The target is a transcriptional regulator from Actinomycetes.

Target sequence: MTTYTAKVERSGDRCAVAVPQVSGLFTQGRNLVEEKDKLRRALELYPEIETDPDTAEVVIQMDTPRGEEAATAIARNRALVVEKEAAAAAMVRAARHLVDRGLAYCDTAVLLGISHQRVAQLIYG

Starting minibinder: SSPIEAFLNEMRYYFKKLGLLPQVINKAESELNTYLTEAFKGEAEGDKELALKAAAAVFNITVIVAGLSKEEALEILKNYFSEELVSRVKKARQ

All structures and effects described here come from a structure prediction model, and binding was never measured.

What happens when the binder takes K27Q, Y35F and V65T? Predicted binding stays about level, so the starting design is kept. Q27 rests against target F26 as the lysine did, and T65 adds a hydrogen bond to the backbone of F26. F35 lacks the hydroxyl that bonded to target S23, so the gain and loss may cancel.

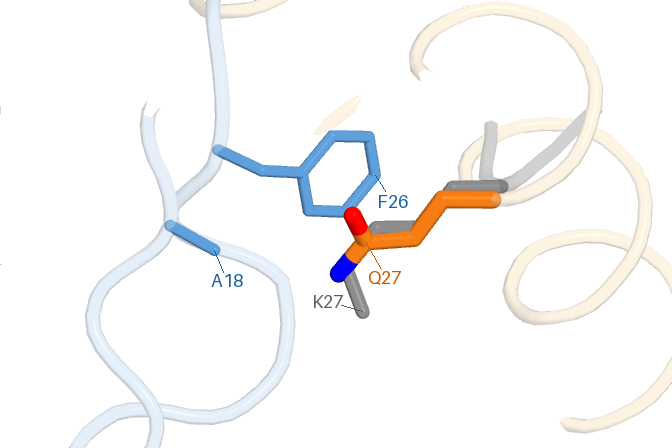
K27Q beside target A18 and F26, with the old side chain gray, the new one orange and target residues blue. In every panel, a dashed line is a polar contact in that particular model; the discussion ignores those that don't recur across predictions.

How do K27L, V63T and A92D fare? They are predicted to diminish binding. In the starting design, K27 lies against target F26, V63 meets target L45 and A92 grazes target P47. The variant cannot be placed reliably, so its contacts are unknown, but a polar threonine may suit L45 less well than valine.

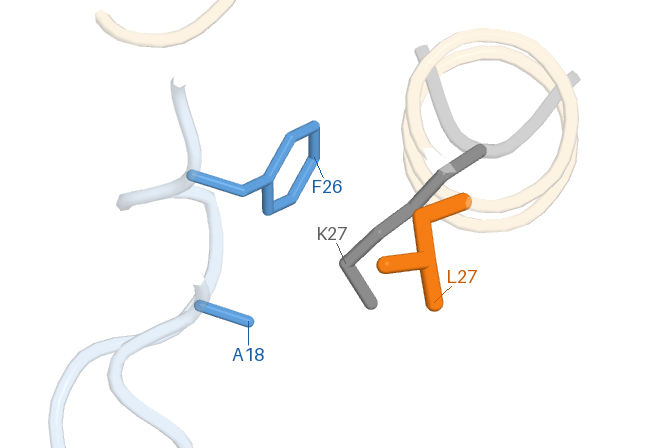
K27L with target A18 and F26.

What about V24M, K27L and A28L in the binder's helix 2, with F59H in helix 3? This variant is expected to be a much weaker binder. V24 normally sits against target A16, K27 and A28 meet target F26, and F59 brushes target L45. No dependable complex emerges, perhaps because the larger residues at 24 and 28 crowd the target's strands.

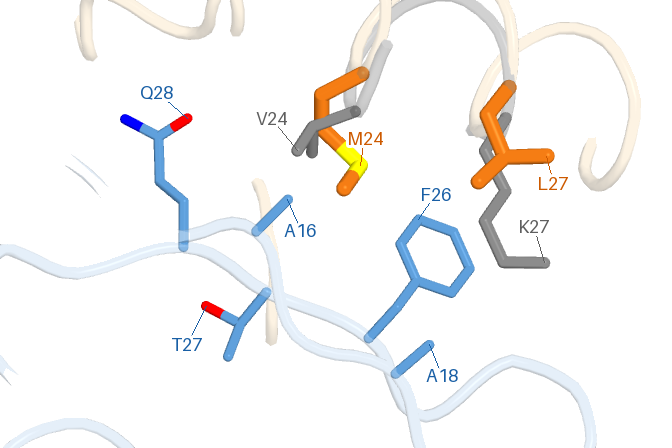
V24M and K27L overlaid on the earlier design's pose, near target A16, A18, F26, T27 and Q28.

What follows from L18V, G19M, L21E and V24S, in and around the binder's first loop? The result is far inferior by the score. The backbone of G19 ordinarily hydrogen-bonds to target R14 and Q28, while L21 nestles among target S11, R14, A16 and Q28. The variant's placement is uncertain, but losing glycine's flexibility and putting a charge in place of leucine could both unsettle this loop.

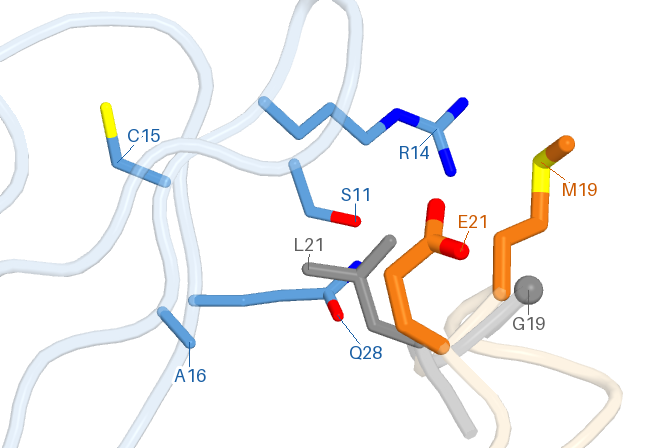
L21E and G19M overlaid on the earlier design's pose, near target S11, R14, C15, A16 and Q28.

How does the binder respond to V24S, K27F, A28L and I64L? Predicted binding falls sharply. I64 fills a hydrophobic patch formed by target L25, A42, L45 and Y46, and leucine, though equally large, branches differently. That may spoil the fit, but with no trustworthy pose and simultaneous changes facing target A16 and F26, the cause is unresolved.

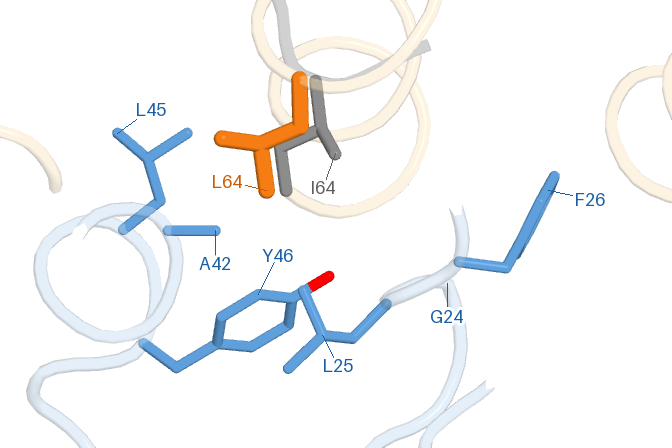
I64L overlaid on the earlier design's pose, among target G24, L25, F26, A42, L45 and Y46.

What do G19A, K27R, Y35Q and N60D do? They give what is expected to be a weaker binder. N60 donates a hydrogen bond to the backbone of target L45, which a charged aspartate side chain cannot do, and the tyrosine that bonded to target S23 is gone. Either could matter, though the model finds no convincing arrangement to confirm it.

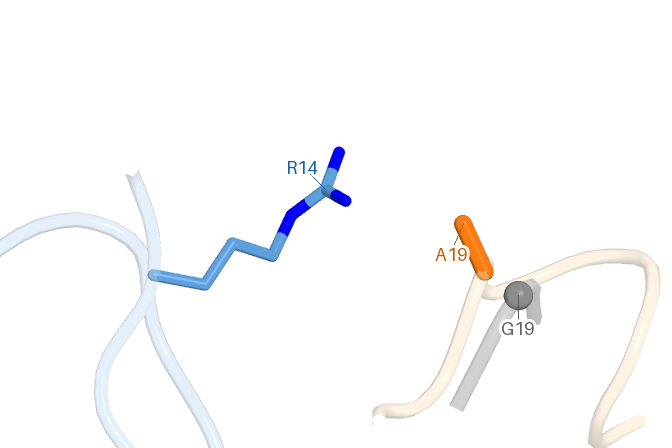
G19A next to target R14.

Where do L21H, Q23S, K27Y and Y35K lead? The variant is inferior by the score. These positions meet the target's strands around A16 and F26, and its loop at S23. The new contacts cannot be read with confidence, although polar histidine may be a poor substitute for the closely surrounded L21.

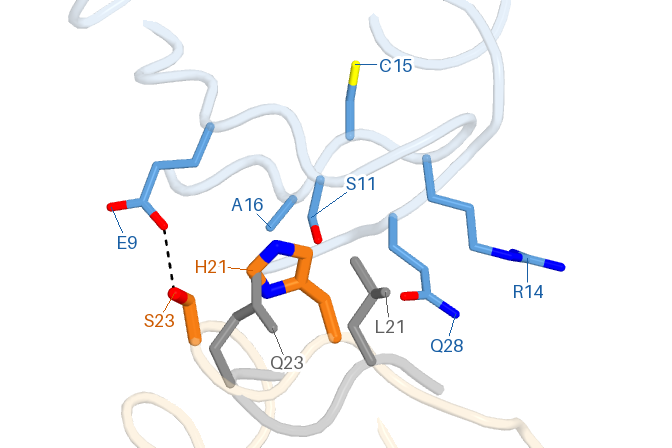
L21H and Q23S with target E9, S11, R14, C15, A16 and Q28.

What is the effect of V24G, A28S and N60Q? Together they are predicted to diminish binding greatly. Glycine removes the side chain that touched target A16 and tends to loosen a helix, while serine puts a hydroxyl by the ring of target F26. These are possible causes only, as the variant has no reliable placement and also alters the bond donor facing target L45.

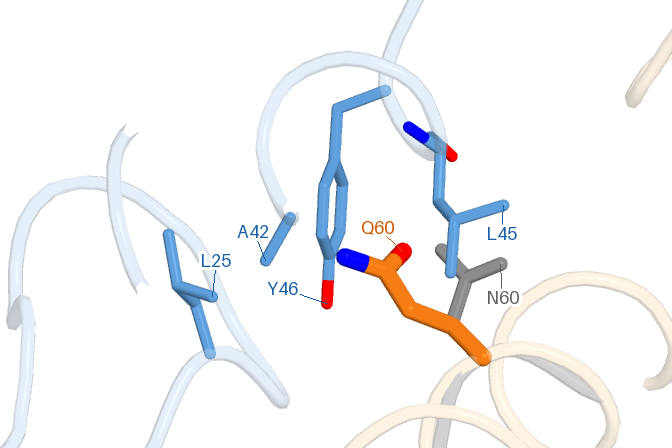
N60Q overlaid on the earlier design's pose, near target L25, A42, L45 and Y46.

How do L18P, V24I and V65P turn out? A weaker binder is expected. L18 only skims target Q28, whereas V24 and V65 lean on target A16 and F26. The modelled complex is uncertain, but prolines lack the backbone hydrogen that helices use, so they may distort helices 1 and 3.

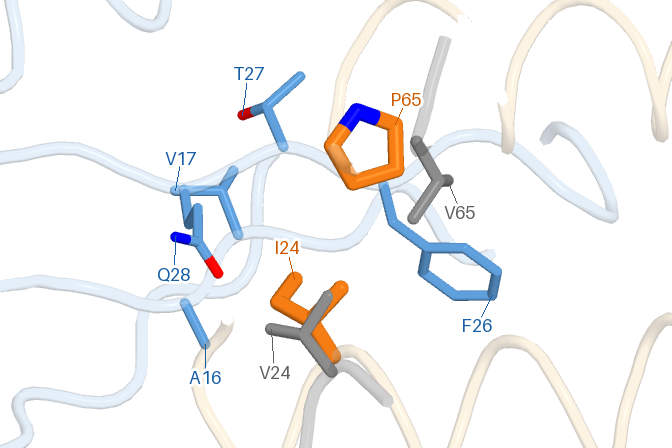
V24I and V65P with target A16, V17, F26, T27 and Q28.

What comes of V24A, K27L and Y35F? By the score, this variant is inferior to the starting design, which is still the best design so far. Y35F also appeared in the variant that scored level, so suspicion falls more on the smaller residue facing target A16 or the leucine facing target F26. There is no dependable structure to settle the matter.

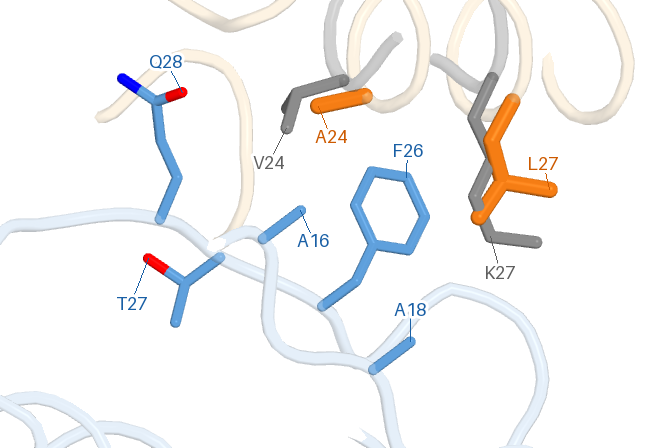
V24A and K27L with target A16, A18, F26, T27 and Q28.

What happens with A57N, N60R and I61V, all in the binder's helix 3? They are predicted to boost binding greatly, and all three are carried forward in the new best design so far. R60 keeps the asparagine's hydrogen bond to the backbone of target L45 and its contacts with L45 and Y46, and it adds a salt bridge to target E48. V61 meets target F26 where isoleucine met G24, and N57 just reaches target S23.

Nearby, binder Y35 moves its hydrogen bond from target S23 to the backbone of G24, and binder I64 loses touch with target L25. Arginine's long, positively charged side chain is a plausible source of the gain, but no variant isolates it.

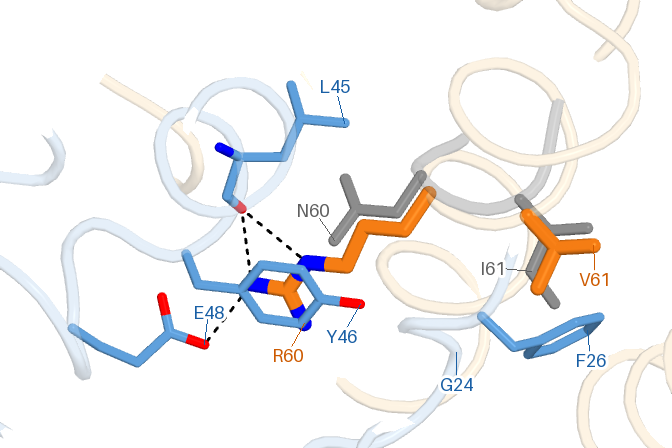
N60R and I61V with target G24, F26, L45, Y46 and E48.

Building on that design, how do K27R, N57S and A92Y fare? The variant is far inferior by the score. R27 still lies against target F26, but S57 and Y92 give up light contacts with target S23 and P47. Binder Y35 loses its bond to target G24 and V61 leaves target F26, while I64 regains target L25. These shifts may contribute, though they do not clearly explain so large a drop.

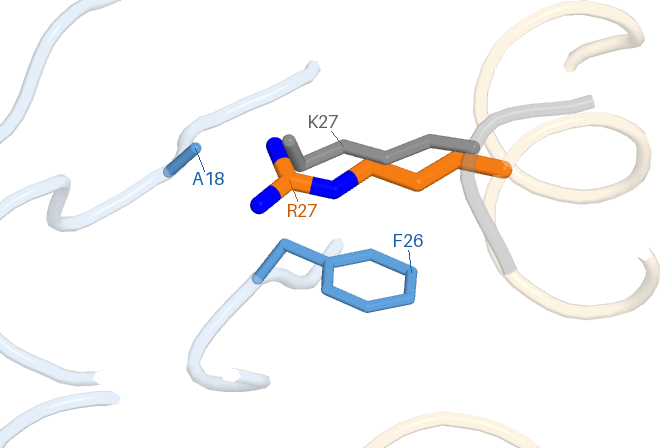
K27R beside target A18 and F26.

What about L20E, Y35H, F59Y and R60K? Binding is predicted to diminish markedly. Lysine keeps the positive charge, but may not bond to both target L45 and E48 as arginine does. The residues that met target Q28 and G24 change too, and without a credible pose the loss cannot be assigned.

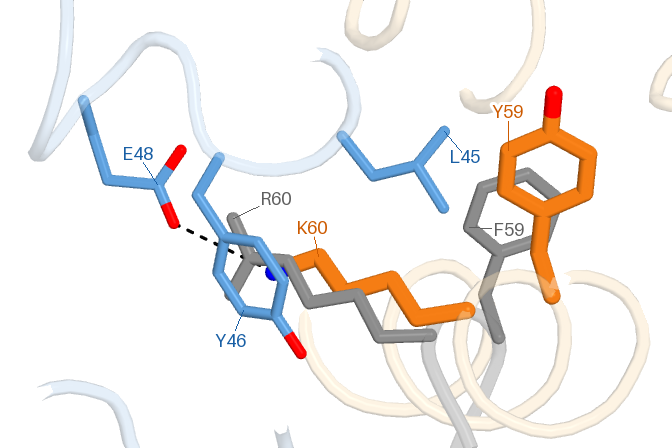
R60K and F59Y with target L45, Y46 and E48.

What happens when K27Q, Y35F and V65T return, now with R93M? This variant is expected to be a stronger binder and becomes the best design so far, keeping all four mutations. Q27 stays against target F26, F35 trades a hydrogen bond for nonpolar contact with target G24, and T65 bonds to the backbone of F26. M93 touches target L45 as the arginine did, with a hydrophobic side chain that may suit leucine better.

Binder I64 recovers target L25 and gains a backbone hydrogen bond to target T27, while V61 picks up target G24 and V24 loses a contact with target F26. Since the first three mutations were neutral in the starting design, the gain could come from R93M, the remodelled helix 3 or their combination.

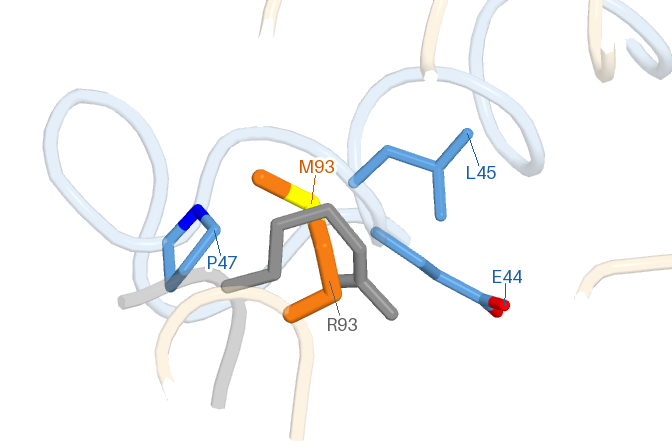
R93M with target E44, L45 and P47.

From there, what do L20R, A28N, F35L and F59L do? Predicted binding drops steeply. Binder L20, A28 and F35 had rested on target Q28, F26 and G24. The variant's position is unreliable, but asparagine may be too large or polar for the spot beside F26, consistent with the losses in variants carrying leucine or serine there.

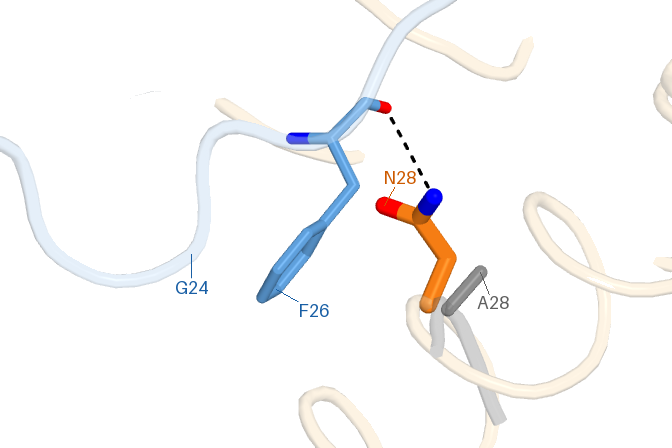
A28N beside target G24 and F26.

How do L21N, V24F and Q27Y compare with the best design so far? They make what is expected to be a much weaker binder. N21 hydrogen-bonds to target S11 and keeps the backbone bond to target Q28, but loses leucine's close fit against S11, R14 and A16. F24 spreads across target A16, F26, T27 and Q28, and Y27 stays on F26. Binder G19 and L20 lose their hold on target Q28, and binder Q23 leaves A16, suggesting that the new contacts come at the loop's expense.

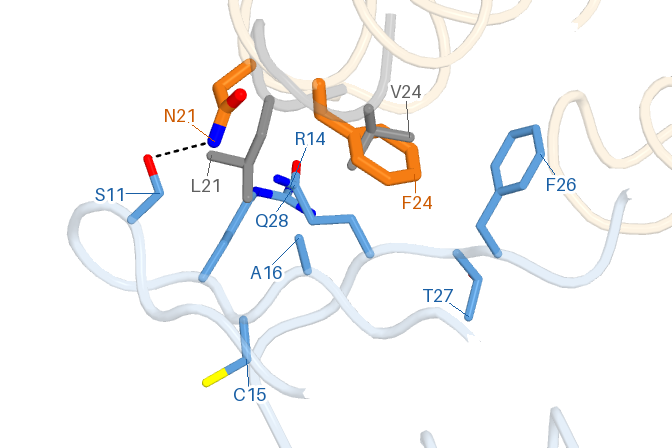
V24F and L21N with target S11, R14, C15, A16, F26, T27 and Q28.

What results from V24I, E31G, F59M and I64T? The score rates this variant far inferior. G31 loses glutamate's hydrogen bond to the backbone of target G24 and its contact with target F26. T64 bonds to G24 instead, but gives up target L45, Y46 and the backbone bond to T27, and M59 no longer reaches L45. Although I24 touches more of the target, binder A28, V61 and T65 all lose their packing against F26. Uncovering both hydrophobic areas probably outweighs the gains.

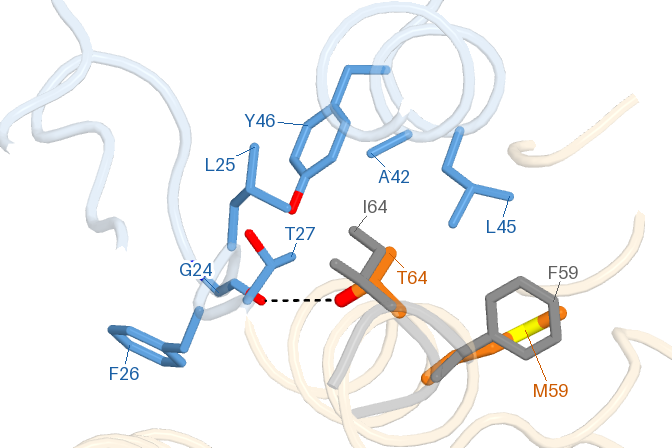
I64T and F59M with target G24, L25, F26, T27, A42, L45 and Y46.

What is the outcome of R60Y, V63M and I64L? They are predicted to diminish binding severely. All three positions meet target L45, and tyrosine cannot replace the salt bridge to target E48. No reliable complex is obtained, but the reshaped side chains may also fit this patch poorly.

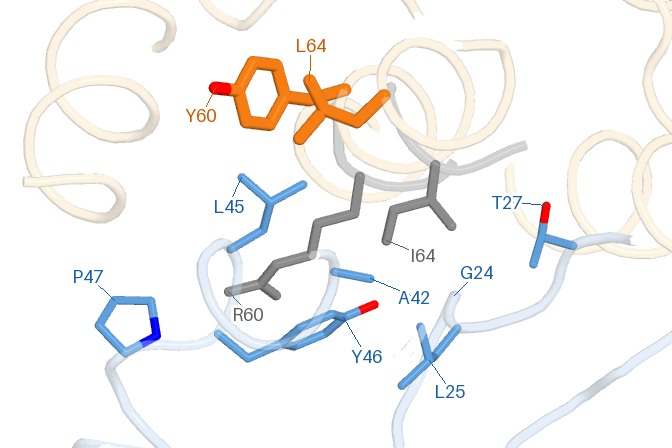
I64L and R60Y overlaid on the earlier design's pose, near target G24, L25, T27, A42, L45, Y46 and P47.

How do Q27R, F35Y and T65P fare? The variant is expected to bind more weakly. R27 and P65 both touch target F26, and Y35 hydrogen-bonds to target S23 again. Proline, however, cannot make threonine's bond to the F26 backbone, binder I64 loses target L25 and T27, and V61 loses target G24. A disturbed helix 3 would fit both variants containing P65.

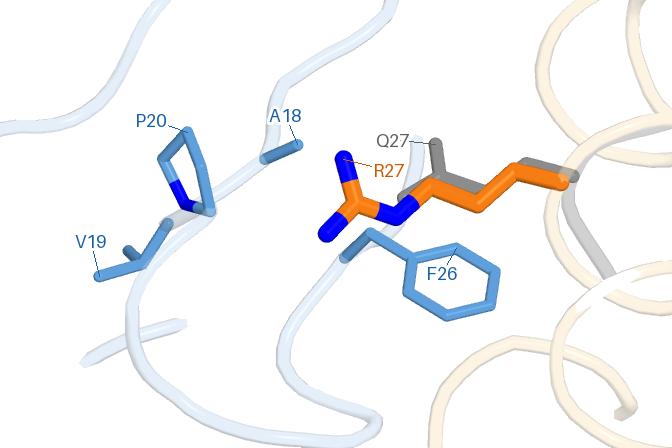
Q27R with target A18, V19, P20 and F26.

The best design overall carries K27Q, Y35F, A57N, N60R, I61V, V65T and R93M. It is expected to be a much stronger binder than the starting design, and its interface is modelled with confidence.

Final sequence: SSPIEAFLNEMRYYFKKLGLLPQVINQAESELNTFLTEAFKGEAEGDKELALKAAANVFRVTVITAGLSKEEALEILKNYFSEELVSRVKKAMQ

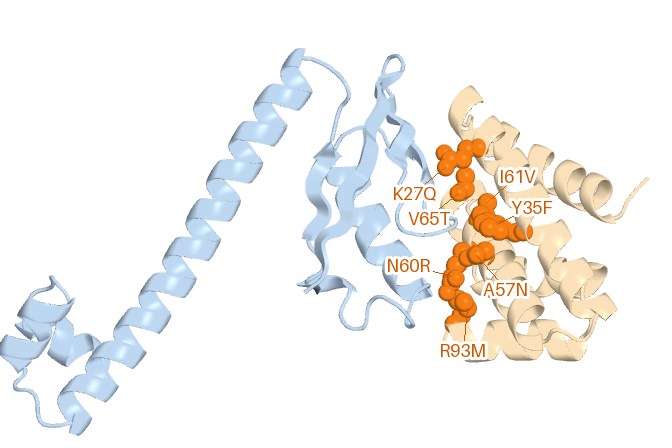
The final complex, with the target pale blue, the binder pale orange and side chains that differ from the start as orange spheres.

For this target, the predictions favor close hydrophobic packing bordered by hydrogen bonds to its backbone. At the patch around target L45 and Y46, they favor isoleucine at binder position 64, nonpolar support from V63 and M93, and an arginine at 60 that reaches target E48. Around target F26 and G24, they favor compact A28 and V61, glutamine at 27, phenylalanine at 35, and backbone-bonding side chains at E31 and T65. At the strands bearing target R14, A16 and Q28, they favor glycine at binder position 19, leucines at 20 and 21, and valine at 24.

The predictions argue against polar replacements for L21, A28 or I64, larger or smaller residues at 24, leucine at 27 or 64, and proline at 65. Every variant combined several mutations, so these preferences are inferred from groups of changes rather than established one position at a time.